Scientist: The target is an Lrp/AsnC family transcriptional regulator from Actinomycetota, possibly just one domain of it: MERTYILVQTSLGKAASAAALVSGIQGVVRSDDVTGPYDVIVTAEAESVHLLGQIVARIQAVEGVTRTHACPVPKGHRHGNGGHVGLDPSAECEG

The starting design is a 64-residue minibinder: MPKATDKDIEEYKEVIREAVKKNPDRARDLIENNITFARNSKSEFAYRLVEAIREVGREILAAQ

A model of the two together, with the target as the first chain:
């Protein structure tokens, strides 16, 4: 399984509706409307990188979504709790 | 590990085209974000994905 996080910005007042629409896309594991510099944080998984790319493009097409930033997680960089990048000293999204 | 076929690449391009049609004001951002995604994925097929996305980007600009 390939995994990515997608940081999503929405139009004012659209975070909850966009998060709900995104959660209905096949391959989206989690979609949370949040506070901070982004409005929705998405976790997506797929069998391959090109399938993840399709999910990313479909998220970008959701009403109210204005910007996205995808942070793919290469195999071997995942850590058991998912909330901390402990084995790779990189502090940014893998690129 | 499944390899991306030519059919898979064309399907990906079609998803991007559809996304641009739904949100044409964001076409440039959509193309750039998908290129960044493909490049950052560290996939063996990253270059094929990036080139496919660039082809769609040129196609969209040519239509304007």

Where do they meet?

Colleague: Mainly along the target helix from V49 to A61, and on nearby strands carrying T4, T68, A70 and P72. The binder's first helix lies against that target helix. Its second sets F37 between the helix and strands, while binder N33 and N34 hydrogen-bond to target T68 and Q60, respectively. Every structure and outcome we discuss is a computed prediction, not a measurement.

Scientist: What does L30I do in the binder's second helix?

Colleague: It ranks about the same, so the start remains the baseline. Leucine and isoleucine are hydrophobic isomers, and either rests against target Q60.

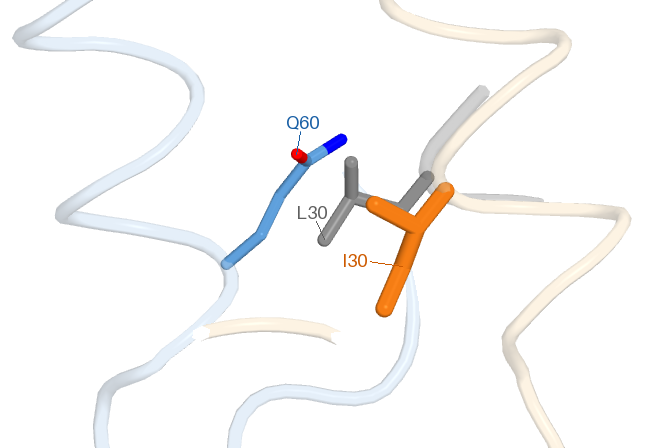
L30I beside target Q60, with the old side chain in gray, the new one in orange and target residues in blue. Here and below, any dashes link polar atoms that lie close in one sampled model; some don't hold up in repeat predictions, and the text doesn't count them.

Scientist: And F37D, further along that helix?

Colleague: That design ranks worse. The phenylalanine fills a largely nonpolar pocket formed by target T4, V49, L52, G53, V56, A70 and P72. With aspartate, the binder cannot be placed reliably. A small, charged group is presumably a poor substitute for the ring.

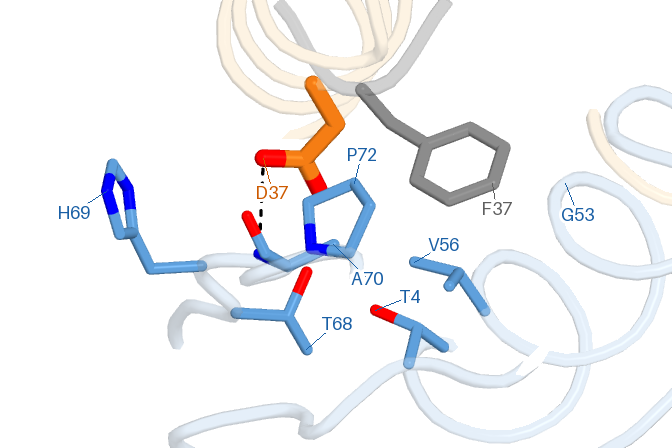
F37D with target T4, G53, V56, T68, H69, A70 and P72.

Scientist: What about F45D in the third helix?

Colleague: Predicted affinity increases greatly, and this becomes the baseline. Neither residue keeps a consistent contact with the target, although binder A4 now touches target H50. That hardly explains so large an effect. Replacing a hydrophobic ring with a charge may suit the binder's own surface or fold.

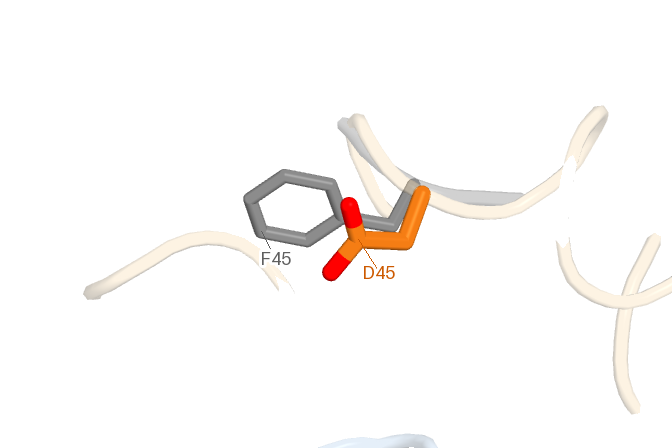
F45D, with no target residue near enough to be drawn.

Scientist: With D45 in place, how does S43R fare?

Colleague: It ranks worse. This position, in the loop before the third helix, touches target V49 as either serine or arginine. Binder M1 gains contact with target E2, and binder D8 and Y12 add interactions with target H50, so lost contacts are not the explanation. Perhaps a long, charged side chain sits poorly beside valine.

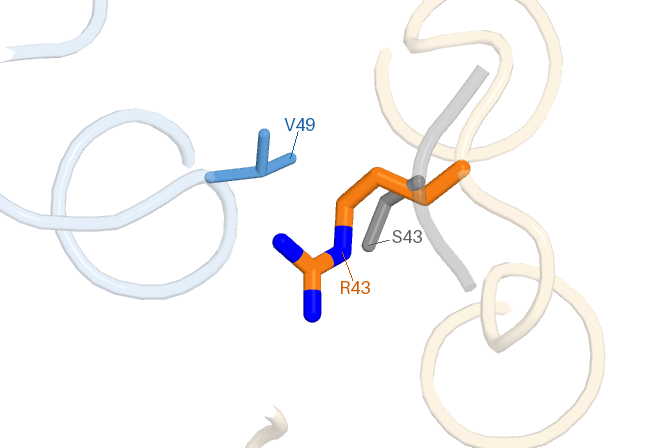
S43R next to target V49.

Scientist: What happens with F37L?

Colleague: Predicted affinity decreases. Leucine still reaches target T4, L52, A70 and P72, but gives up V49, G53 and V56. Contacts shift elsewhere too, with the binder's first helix losing some along the target helix. Being hydrophobic seems insufficient without the ring's breadth.

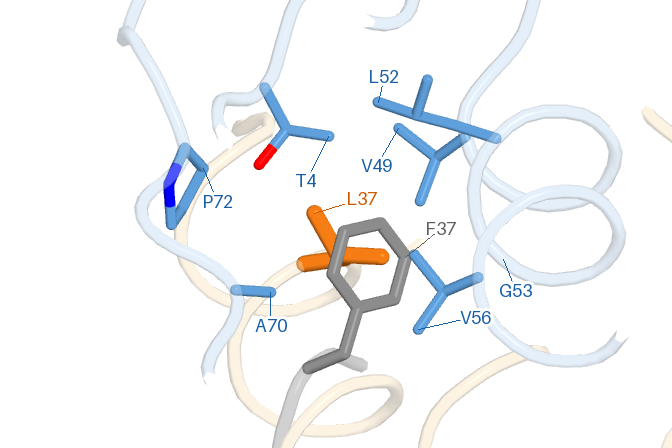
F37L among target T4, V49, L52, G53, V56, A70 and P72.

Scientist: And S41F, at the end of the second helix?

Colleague: This ranks worse than the baseline. Serine touches only target V49, whereas phenylalanine also reaches L52 and P72. However, binder F37 and S43 both lose contact with target V49, suggesting that the added ring competes with its neighbors for space.

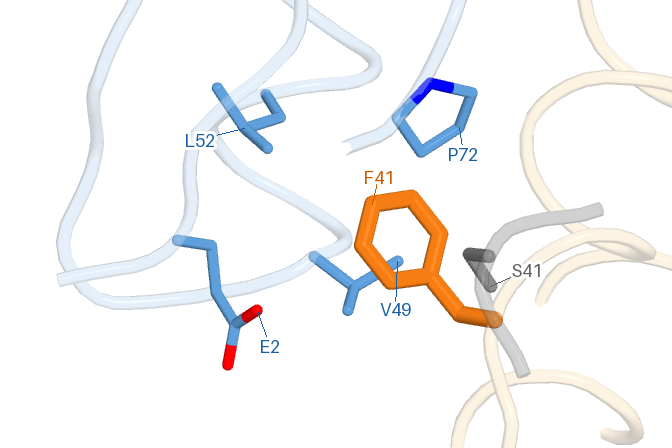
S41F with target E2, V49, L52 and P72.

Scientist: How about S41D at the same position?

Colleague: Predicted affinity decreases sharply. Aspartate still touches target V49, but brings its negative charge close to that of target E2, and repulsion is a likely cost. Among other shifts, binder N34 loses its hydrogen bond to target Q60. The serine stays.

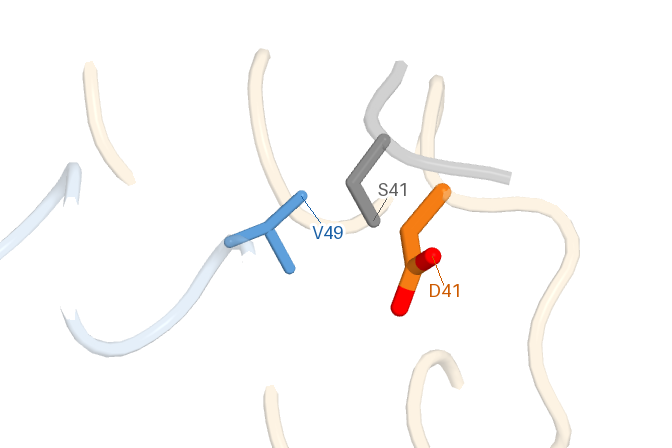
S41D near target V49, with the old binder laid onto the new pose.

Scientist: What does L30I do now that the baseline carries F45D?

Colleague: Here it ranks better, making L30I/F45D the baseline. Position 30 lies against target Q60 as before, while binder Y12 gains target H50 and binder A19 loses target A57. Isoleucine branches closer to the backbone and may subtly adjust how the helices sit. The contacts don't settle why, but the same change can fare differently in another background.

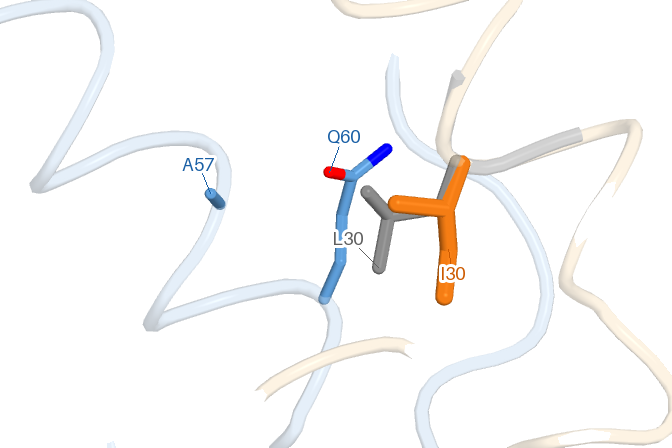
L30I with target A57 and Q60.

Scientist: What about F37W?

Colleague: It ranks far worse. Tryptophan keeps most of phenylalanine's partners but misses target V56, and binder Y12 comes away from target H50. Those differences look modest for such a drop. The bulkier ring may simply have the wrong shape for the pocket.

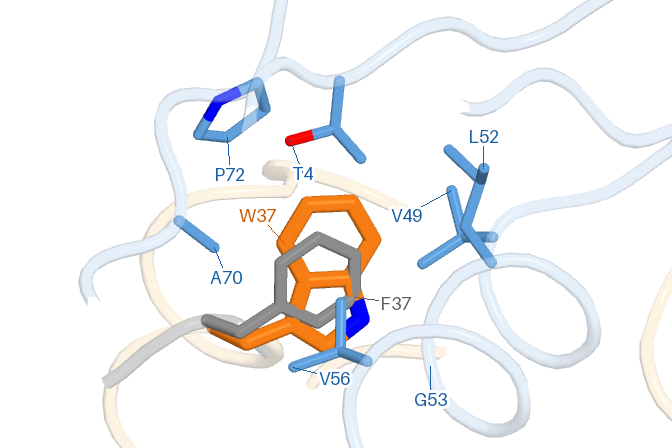
F37W surrounded by target T4, V49, L52, G53, V56, A70 and P72.

Scientist: And M1R, at the binder's N-terminus?

Colleague: Predicted affinity decreases, so methionine stays. Neither side chain settles against the target. Binder Y12 loses its contact with target H50, but nothing clearly links that to the change.

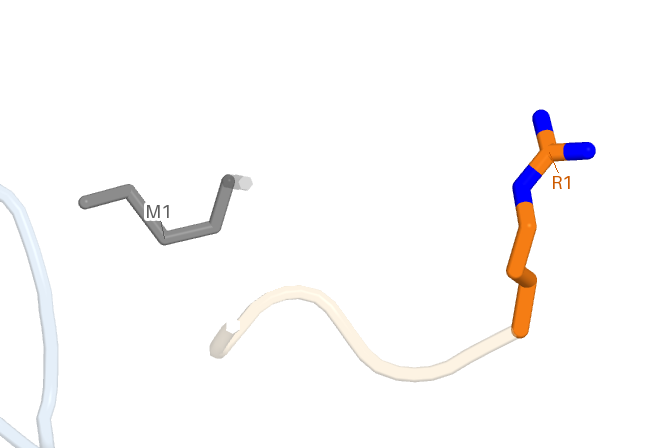
M1R, with the old binder laid onto the new pose and no target residue close enough to show.

Scientist: How does N23R do, in the loop between the first two helices?

Colleague: It ranks better, and the baseline becomes N23R/L30I/F45D. Asparagine hydrogen-bonds to the backbone of target Q60. Arginine instead lies against target A61 and bonds to the backbone of V62 and V65. Its length and hydrogen-bond donors probably suit the carbonyls of that target loop. Nearby, binder R26 gains contact with target V65 and a bond to the Q60 backbone, while the backbone of binder D29 also bonds to target Q60.

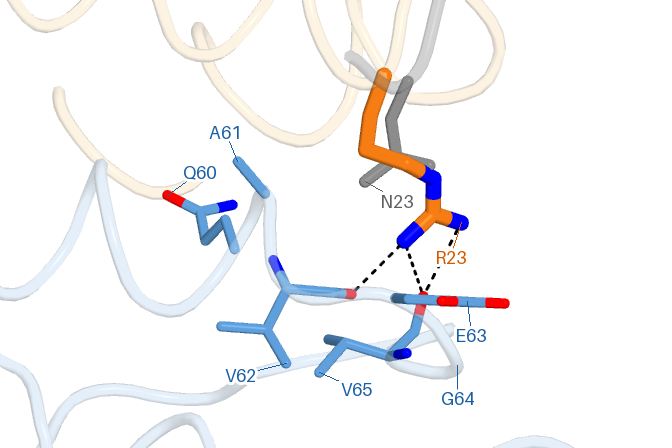
N23R alongside target Q60, A61, V62, E63, G64 and V65.

Scientist: What does A19M do in the first helix?

Colleague: Predicted affinity is essentially unchanged, and alanine stays. Methionine extends the contact from target A57 to R58 and A61, but binder N33 loses its hydrogen bond to the backbone of target T68. The gain and loss may offset each other.

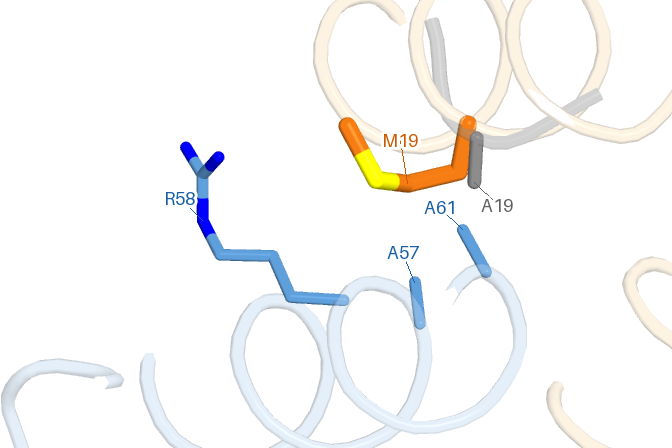
A19M facing target A57, R58 and A61.

Scientist: And F37K?

Colleague: That design ranks far worse. Within the pocket, lysine retains only target V56 and A70, though it forms a salt bridge with target E94. Binder R26 also loses its interactions with target Q60 and V65. The charge pair apparently cannot replace the ring's nonpolar packing.

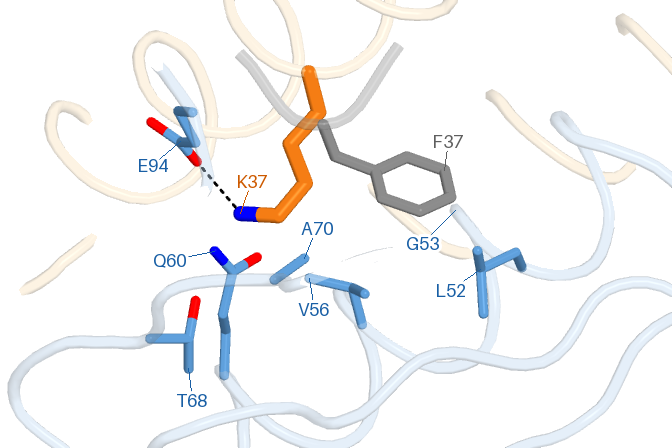
F37K with target L52, G53, V56, Q60, T68, A70 and E94.

Scientist: What about D29E in the second helix?

Colleague: The ranking holds about level, so the baseline stands. Both residues hydrogen-bond to target Q60 through their own backbone, which may be why lengthening the acidic side chain matters little.

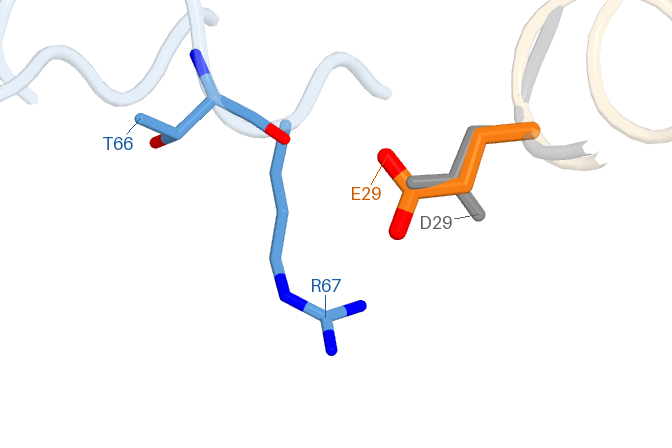
D29E near target T66 and R67.

Scientist: How does F37N compare with the baseline?

Colleague: There is a large decrease in predicted affinity. Where phenylalanine spans the pocket, asparagine only grazes target V56 and A70, and binder Y12, R26 and D29 lose contacts too. Asparagine is neutral, so charge is unlikely to be the only problem at this position; size and polarity seem to matter as well.

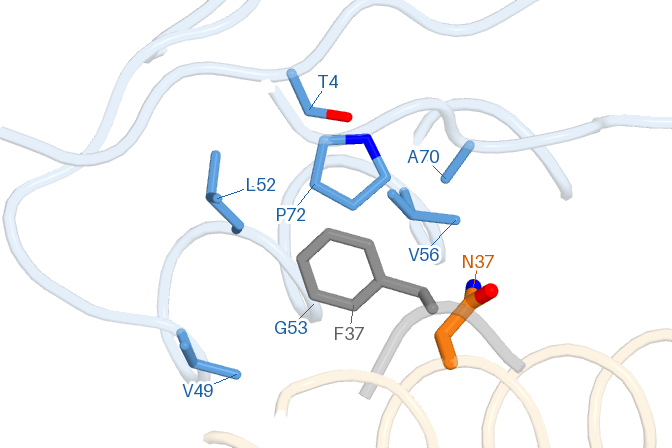
F37N amid target T4, V49, L52, G53, V56, A70 and P72.

Scientist: And Y12L in the first helix?

Colleague: It ranks about the same and is not carried forward. Leucine keeps tyrosine's contacts with target G53 and Q54 but not H50. Meanwhile, binder N33 gains a hydrogen bond to target Q60, and binder N34 to the backbone of target G53, possibly compensating.

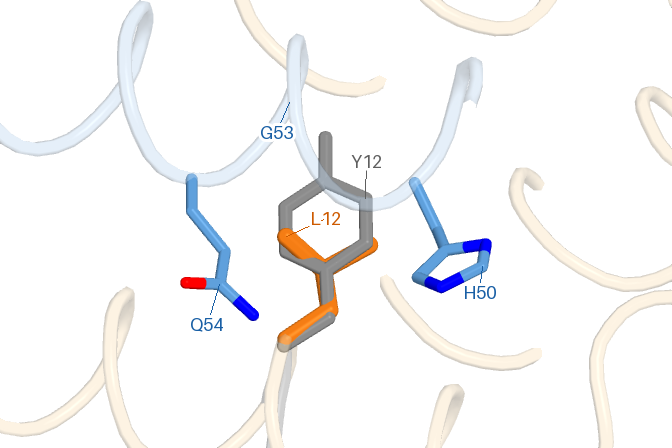
Y12L opposite target H50, G53 and Q54.

Scientist: What happens with V15L, a helical turn along?

Colleague: Predicted affinity decreases steeply. Both side chains touch target Q54 and R58. Binder D8 and E11 gain interactions on the target helix, but binder Y12 loses target H50, binder R23 loses target A61, and binder R26 loses its bond to the backbone of target Q60. The extra bulk may tilt the first helix away from its favored fit.

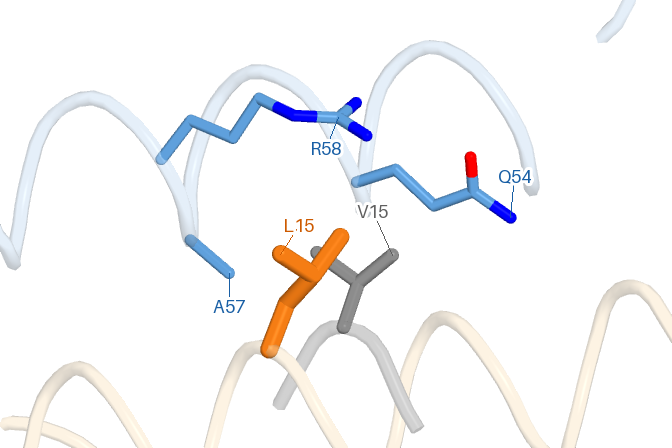
V15L beside target Q54, A57 and R58.

Scientist: Which design ranks best overall?

Colleague: N23R/L30I/F45D, which ranks far better than the start and has a confidently predicted interface: MPKATDKDIEEYKEVIREAVKKRPDRARDIIENNITFARNSKSEDAYRLVEAIREVGREILAAQ

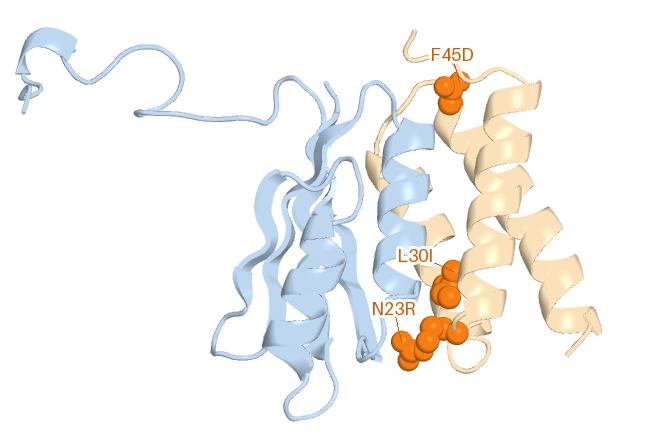
The final complex, with the target in pale blue, the binder in pale orange and the N23R/L30I/F45D side chains as orange spheres.

Scientist: So what does this target want from a binder?

Colleague: The predictions favor phenylalanine at binder position 37, filling the pocket between the target's helix and strands. Leucine, tryptophan, aspartate, asparagine and lysine all rank worse there. Beside that anchor, the best design has binder N33 and N34 hydrogen-bonding to target T68 and Q60, and a long donor, R23, reaching the backbone of the target loop. On the binder, aspartate is strongly favored over phenylalanine at 45 despite lying off the interface, and with it present, isoleucine is favored over leucine at 30.

Along the target helix, the predictions prefer compact binder residues: valine at 15 and serines at 41 and 43. Binder positions 12, 19 and 29 tolerate the alternatives tried. The changes to avoid are extra bulk at 15 or 41, arginine at 1 or 43, and a negative charge near target E2. Added contacts alone do not ensure higher predicted affinity, especially when they displace existing ones.